Interviewer: A lone tryptophan sits at one end of this site, on a target helix rich in acidic residues. The target is a polymerase nucleotidyl transferase domain-containing protein from the Bacteroidota/Chlorobiota group, and the binder is a 71-residue minibinder.

The target sequence is: MSVGNHVLLKELNQLLKARFPNEVVDVVLFGSQVSGHAQKGSDYDILIILKHKADWKIEREISDLCYEIELKFDIITDIHIIGETELPTLRGKQPIFVNAIANGLHG

The starting binder is: NKYEKSLKKLKKELNKLYQEFKNYPFFEKRYKRLLKRLKRKDLNEDQIERLRKRVKKLRRYGEREKKEEQQ

The two are predicted to dock like this:
């Protein structure tokens, strides 16, 4: 795990919580960048957990904040958004979310 | 310059996206930021590939906005 990953997560978490102070629950980096086998140019898989299911208006704002991070760190992000209220549902029990929460790097 | 053709192609696609999607929220800002990056000198192969991915993502963003508008 590189020092850059913690800085990236800290800055993204700060941006998200500044815009959505009572809605952002967690920001998790997962996938190849955390497992230690990232190939050169691998995307940064990011899970953003909100209190409630996001609508498109919220999703577009989150993607804009993530775009700022992409440009600052010269990376490509792959963003996944889920509400805390969705975690006990079939969607929240999908392996991508369960594994990200269990094994990812939390901001 | 050995990347000149790739950059010209990306700038052309980006301009096409702008004409198609310019009126959606955040699109002009993302377009301008990306165009500025495509005009930088000293771009290497990895940077150009990341810019290509960003252009592709910008198309997906525009298409998503268009889909949401139709609902």
């Amino acid at each position: 795990m590189s020092v850059g990953n913690h800085v990236l997560l800290k800055e993204l978490n700060q941006l998200l919580k500044a815009r959505f102070p009572n809605e952002v629950v967690d920001v998790v980096l997962f996938g190849s960048q955390v497992s230690g086998h990232a190939q050169k140019g691998s995307d940064y898989d990011i899970l953003i957990i909100l209190k409630h299911k996001a609508d498109w208006k919220i999703e577009r704002e989150i993607s804009d904040l993530c775009y700022e991070i992409e440009l600052k760190f010269d990376i490509i992000t792959d963003i996944h958004i889920i509400g805390e209220t969705e975690l006990p549902t079939l969607r929240g029990k999908q392996p991508i979310f369960v594994n990200a929460i269990a094994n990812g790097l939390h901001g | 310059n050995k990347y000149e053709k790739s950059l010209k192609k990306l700038k052309k696609e980006l301009n096409k996206l702008y004409q198609e999607f310019k009126n959606y929220p955040f699109f002009e800002k993302r377009y301008k930021r990306l165009l500025k990056r495509l005009k930088r000198k000293d771009l290497n192969e990895d940077q150009i590939e990341r810019l290509r991915k960003r252009v592709k993502k910008l198309r997906r963003y525009g298409e998503r906005e268009k889909k949401e508008e139709q609902q």

How do they meet?

Designer: The structures are computed, and each mutation's effect is inferred from a prediction of the interface, so nothing here is measured. The binder's second helix lies along the target from Arg60 to Leu71, offering mostly basic side chains. Its third helix runs from the target's Asp74 and Ile76, past Glu70, to that tryptophan, Trp56.

Interviewer: What happens with valine in place of the binder's Phe26?

Designer: Predicted binding is far weaker. The phenylalanine, on the second helix, rests against the target's Arg60, Glu61 and Asp64, and with valine no reliable complex emerges. A short, branched side chain probably cannot reach across that surface.

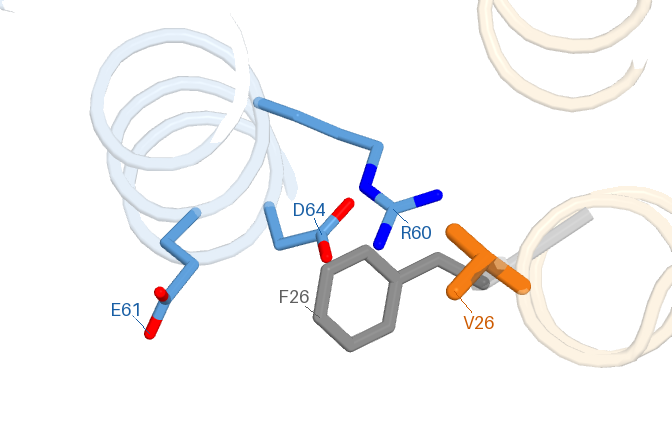
Valine in place of Phe26, with the old side chain gray, the new one orange, and target Arg60, Glu61 and Asp64 blue. Each close-up shows one of several predicted models, with close polar atoms joined by dashes; the description keeps to bonds found in a majority of the models.

Interviewer: And tyrosine in place of Arg50, on the third helix?

Designer: That design ranks far lower. Arginine forms a salt bridge with target Asp74, hydrogen-bonds to its backbone and touches Ile76. The tyrosine variant has no dependable placement, so either lost charge or a poorly fitting ring could be responsible.

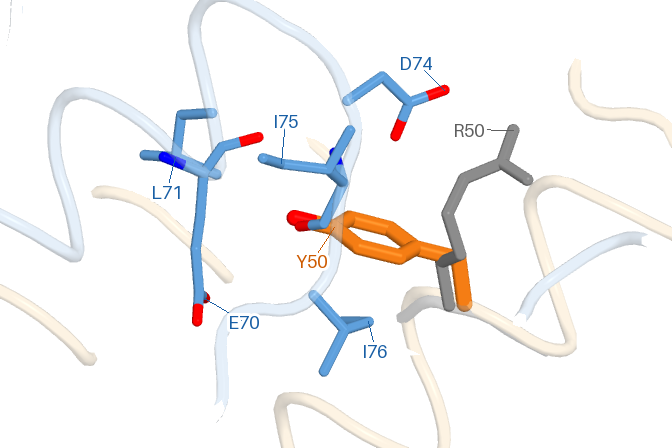
Tyrosine in place of Arg50, near target Asp74, Ile75 and Ile76.

Interviewer: What about arginine in place of Lys29?

Designer: It is a poorer predicted binder. From the second helix, lysine pairs with both Asp64 and Glu68 of the target, while arginine keeps only Asp64. Binder Arg30 also loses its backbone hydrogen bond to target Tyr67. The charge is unchanged, which suggests that shape matters.

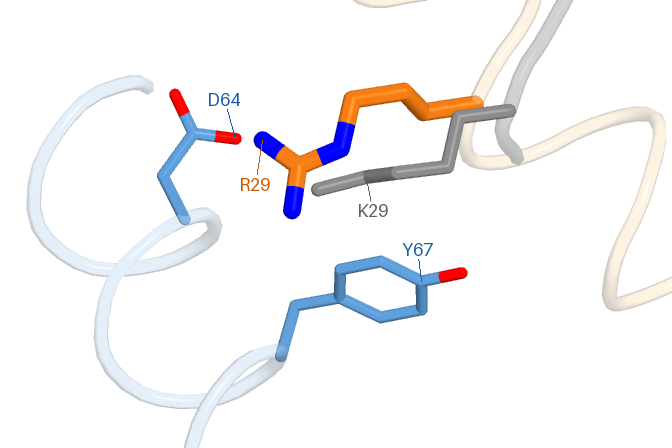
Arginine in place of Lys29, with target Asp64 and Tyr67.

Interviewer: How does alanine in place of Lys57 fare?

Designer: It ranks far below the start. This third-helix lysine pairs with target Glu70 and hydrogen-bonds to the backbone of Thr77. Alanine can do neither, which may be why the binder's position becomes uncertain.

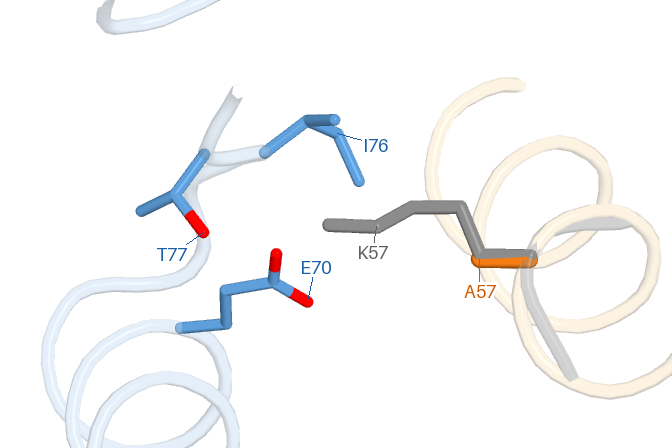
Alanine in place of Lys57, beside target Glu70, Ile76 and Thr77.

Interviewer: Suppose we take leucine in place of Arg33 and isoleucine in place of Arg64?

Designer: Predicted binding is much weaker. Binder Arg33 pairs with target Glu68 and touches Leu71, while binder Arg64 pairs with target Glu59 and lies against Trp56. Both charges disappear and no convincing complex remains, but the two effects cannot be separated.

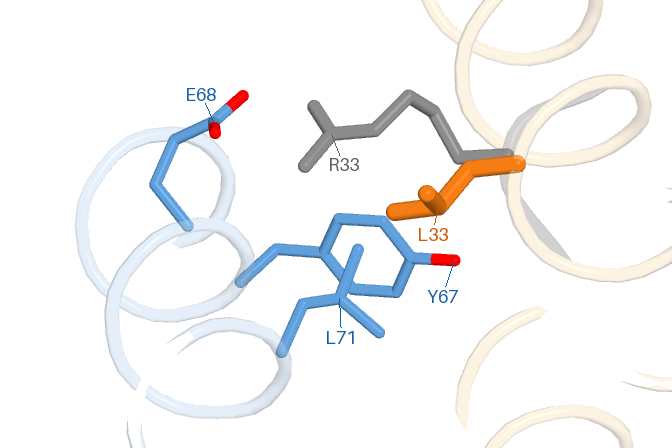
Leucine in place of Arg33, with target Tyr67, Glu68 and Leu71.

Interviewer: And isoleucine in place of Arg64, with arginine in place of Glu65?

Designer: This is a far poorer predicted binder, with no settled docking. Binder Glu65 hydrogen-bonds to target Trp56 and pairs with target Arg60. An arginine there might repel Arg60, though the isoleucine next door could also contribute.

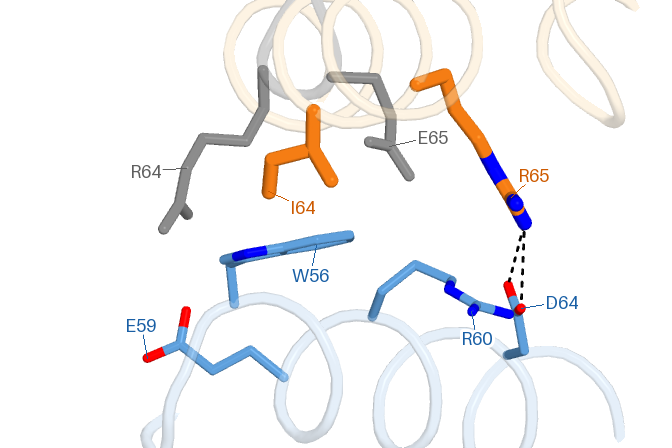
Isoleucine in place of Arg64 and arginine in place of Glu65, near target Trp56, Glu59 and Arg60.

Interviewer: What does phenylalanine in place of Arg54 do?

Designer: Predicted binding is stronger, making this the best design so far. The third-helix arginine forms salt bridges with target Glu70 and Asp74, plus hydrogen bonds to the target backbone. Phenylalanine gives those up and lies against Glu70, Leu71 and Ile76, while binder Arg50 loses touch with Ile76. The target's leucine and isoleucine make a hydrophobic patch that plausibly suits a ring.

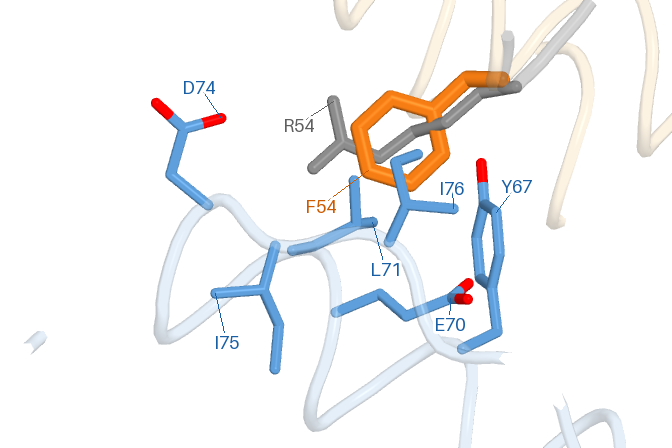
Phenylalanine in place of Arg54, among target Glu70, Leu71 and Ile76.

Interviewer: With Phe54 carried forward, what about valine in place of Phe26 and isoleucine in place of Arg37?

Designer: The design ranks far lower and cannot be placed reliably. Binder Arg37, on the second helix, touches target Leu71 and donates a hydrogen bond to its backbone, which isoleucine's side chain cannot do. The valine already fares badly alone, so isoleucine's share is unknown.

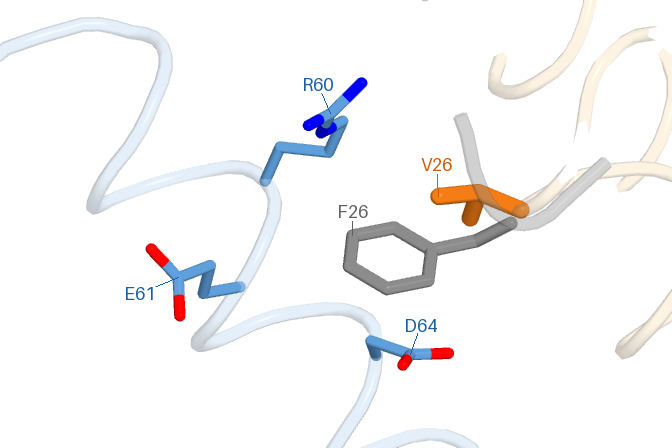
Valine in place of Phe26, facing target Arg60, Glu61 and Asp64.

Interviewer: And leucine in place of Arg50?

Designer: It ranks higher and joins Phe54 in the best design so far. Leucine nestles against target Asp74, Ile75 and Ile76. Binder Arg37 takes over the salt bridge to Asp74, although binder Lys53 loses its own to target Asp43. Position 50 evidently needs no charge here. Leucine may fit where tyrosine's ring does not, though the tyrosine design also lacks Phe54.

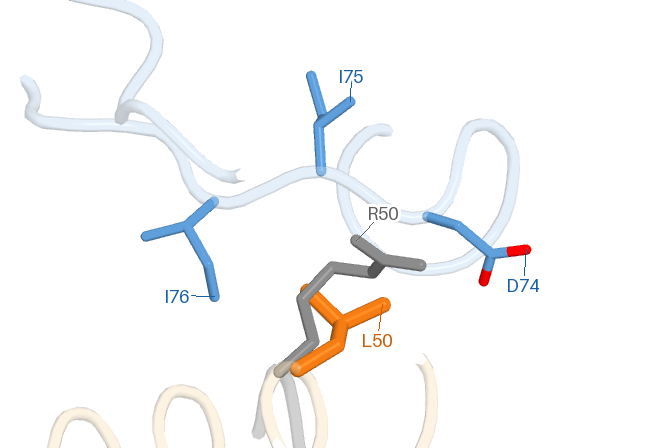
Leucine in place of Arg50, near target Asp74, Ile75 and Ile76.

Interviewer: How about leucine in place of Arg64?

Designer: Predicted binding weakens sharply. Arginine's contacts with target Trp56 and Glu59 give way to an uncertain arrangement of the whole complex. This spot on the third helix may prefer a polar side chain, despite the neighbouring tryptophan.

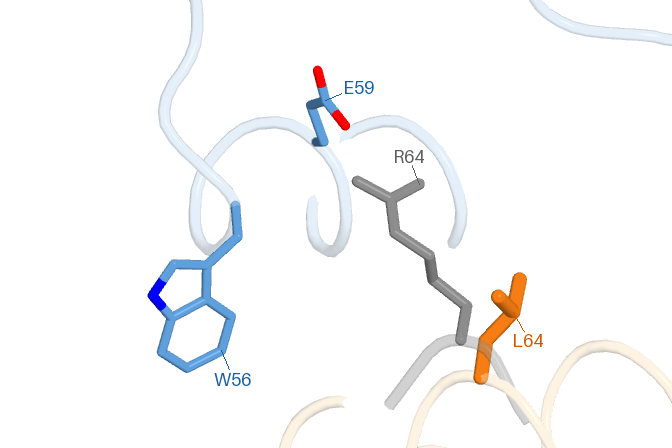
Leucine in place of Arg64, beside target Trp56 and Glu59.

Interviewer: What comes of tryptophan in place of Leu34, with aspartate in place of Glu65?

Designer: A much poorer predicted binder, lacking a trustworthy placement. Leu34, on the second helix, only grazes target Tyr67, and tryptophan may be too bulky there. Aspartate keeps the charge but may fall short of target Trp56 and Arg60. Either could account for it.

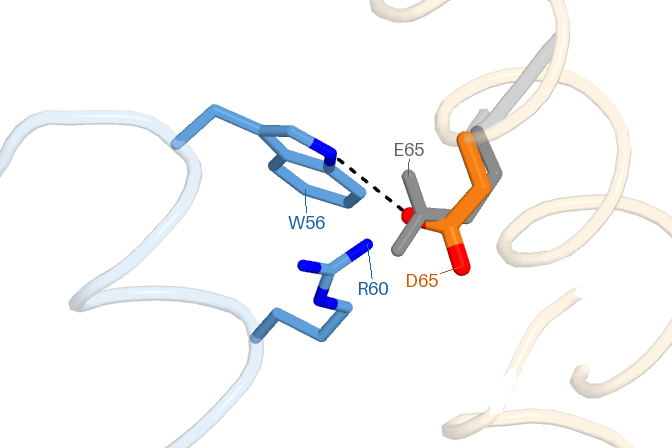
Aspartate in place of Glu65, with target Trp56 and Arg60.

Interviewer: And phenylalanine in place of Pro25, with isoleucine in place of Leu34?

Designer: That pair ranks lower. Phenylalanine touches target Arg60 as proline does, and isoleucine brushes target Tyr67 as leucine does. The contacts don't explain the drop.

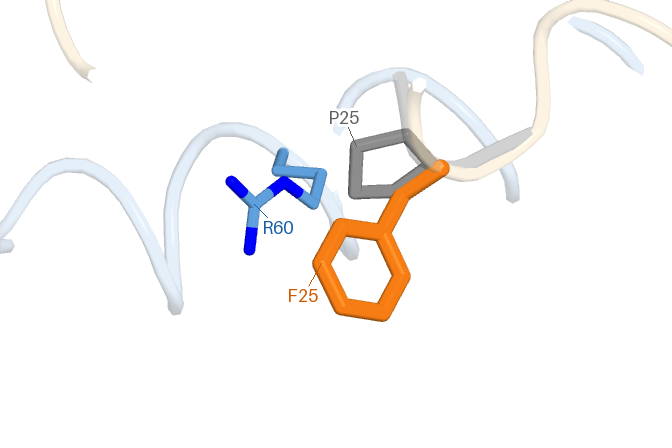
Phenylalanine in place of Pro25, next to target Arg60.

Interviewer: What about glutamine in place of Arg33 and serine in place of Lys57?

Designer: Predicted binding is far weaker, and the docking is unresolved. The original residues pair with target Glu68 and Glu70, respectively. Both replacements are polar but shorter and neutral, so polarity alone seems insufficient at one or both positions.

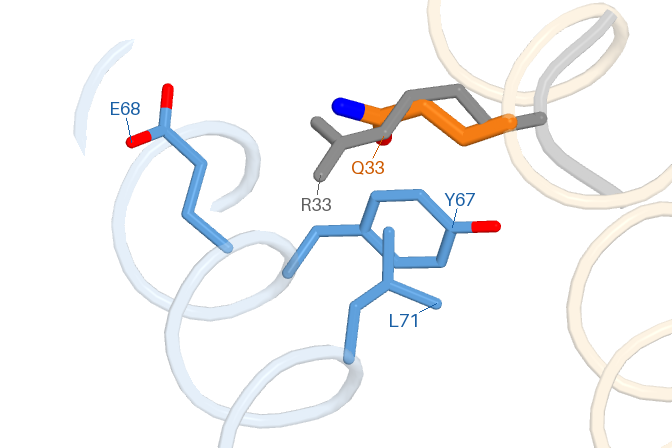
Glutamine in place of Arg33, near target Tyr67, Glu68 and Leu71.

Interviewer: And tryptophan in place of Arg33, with threonine in place of Lys57?

Designer: This also ranks far lower. The same salt bridges become impossible, and no clear binding arrangement appears. Whatever packing tryptophan might offer target Leu71, it apparently cannot make up for the combined loss.

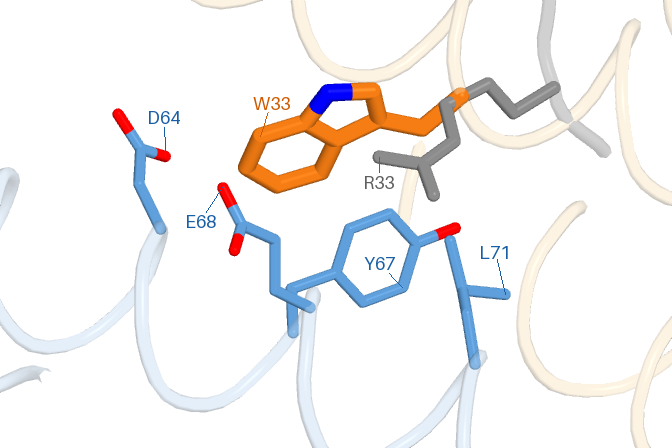
Tryptophan in place of Arg33, with target Asp64, Tyr67, Glu68 and Leu71.

Interviewer: What happens with glutamate in place of Lys16 and histidine in place of Phe26?

Designer: It is a better predicted binder, and both mutations enter the best design so far. Histidine keeps a ring against target Arg60 and adds a hydrogen bond to Asp64. Binder Arg30 and Tyr61 gain packing against target Ser63 and Arg60, respectively, while binder Pro25 leaves Arg60 and Lys29 loses its salt bridges. A polar ring plausibly suits this charged surface. Position 16, on the first helix, has no lasting target contact before or after, but its contribution cannot be excluded.

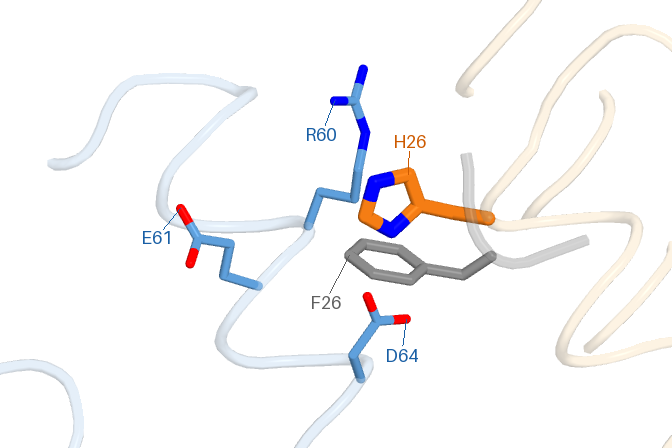
Histidine in place of Phe26, facing target Arg60, Glu61 and Asp64.

Interviewer: How about asparagine in place of both Arg37 and Phe54?

Designer: Predicted binding is much weaker. Arg37 holds target Leu71 and Asp74, whereas its replacement only skims Leu71. Phe54 by now covers target Tyr67, Glu70, Leu71 and Ile76, which asparagine hardly reaches. Binder Arg40 picks up a salt bridge to Asp74, but the thinner coverage probably outweighs it.

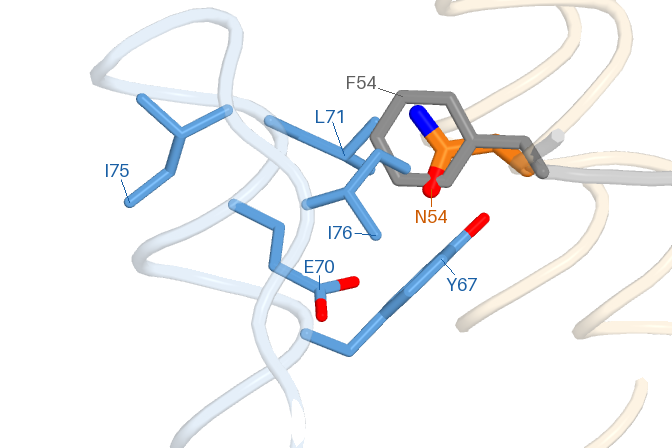
Asparagine in place of Phe54, among target Tyr67, Glu70, Leu71 and Ile76.

Interviewer: And tryptophan in place of Phe54, with glutamate in place of Arg64?

Designer: The ranking is about the same, and neither is kept. Tryptophan hydrogen-bonds to target Glu70 and lies against Leu71, Asp74 and Ile76, while glutamate abandons target Trp56 and Glu59. Binder Lys53 regains target Asp43, and binder Tyr61 replaces His26 in hydrogen-bonding to target Asp64. Gains and losses may cancel, but Arg64's salt bridge is evidently dispensable in this setting.

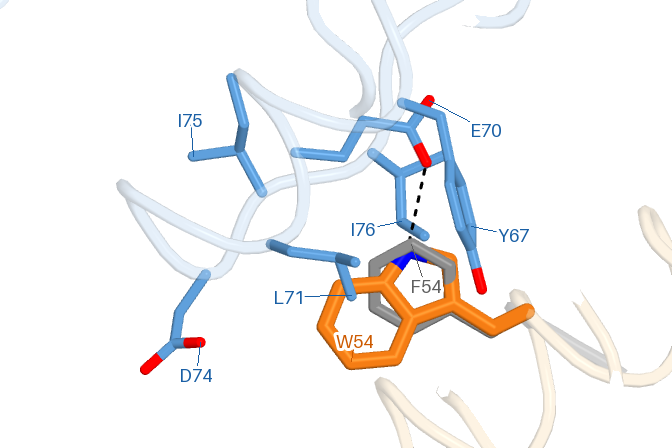
Tryptophan in place of Phe54, among target Glu70, Leu71, Asp74 and Ile76.

Interviewer: What does leucine in place of the binder's Glu68 do?

Designer: It ranks lower. Both side chains touch target Trp56 from the end of the third helix. With leucine, however, binder Tyr61 loses its packing against Trp56, Glu65 loses its hydrogen bond to it, and Phe54 leaves target Tyr67. Binder Pro25 and His26 gain some packing, so the interface may shift unfavorably overall.

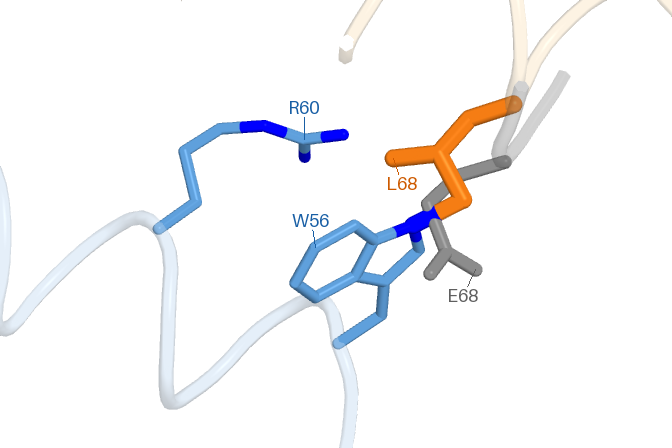
Leucine in place of binder Glu68, beside target Trp56 and Arg60.

Interviewer: And asparagine in place of Lys57?

Designer: Predicted binding is weaker. Lysine engages target Glu70, Ile76 and the Thr77 backbone, whereas asparagine merely brushes Ile76, though binder Pro25 regains target Arg60. As with alanine, serine and threonine, the likely shortfall is reach and positive charge.

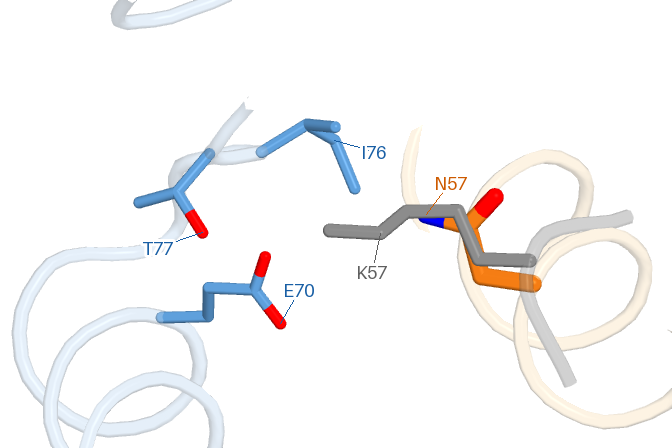
Asparagine in place of Lys57, with target Glu70, Ile76 and Thr77.

Interviewer: Which design is best overall?

Designer: The one with glutamate in place of Lys16, histidine in place of Phe26, leucine in place of Arg50 and phenylalanine in place of Arg54. It ranks far above the start, and its predicted interface is confident.

Its sequence is: NKYEKSLKKLKKELNELYQEFKNYPHFEKRYKRLLKRLKRKDLNEDQIELLRKFVKKLRRYGEREKKEEQQ

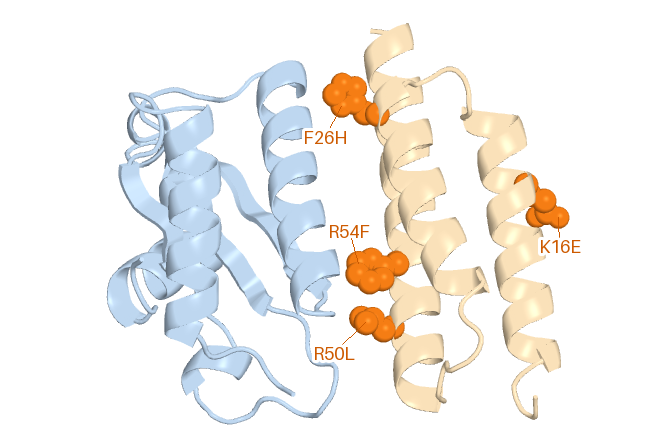
The whole final complex, with the target pale blue, the binder pale orange and the side chains that differ from the start as orange spheres.

Interviewer: So what does this target want from a binder?

Designer: The predictions favor a hydrophobic patch flanked by charged partners. Binder Leu50 and an aromatic ring at position 54 cover the target's Leu71, Ile75 and Ile76. Around them, long basic side chains meet the target's acids: Lys57 with Glu70, Arg30 with Asp64, Arg33 with Glu68 and Arg37 with Asp74. Among those, only Lys57 is supported by single mutations.

At binder position 26, they favor a ring against target Arg60, with histidine also able to bond to Asp64. Around target Trp56, they favor keeping binder Tyr61, Arg64, Glu65 and Glu68, although glutamate at 64 is tolerated alongside Trp54.

They argue against shortening Lys57, and against valine at binder position 26, arginine at 29, tyrosine at 50, or asparagine at both 37 and 54. Leucine at 64 or 68 is also disfavored: the target's tryptophan sits among charged residues, and in these predictions it is better met by polar side chains.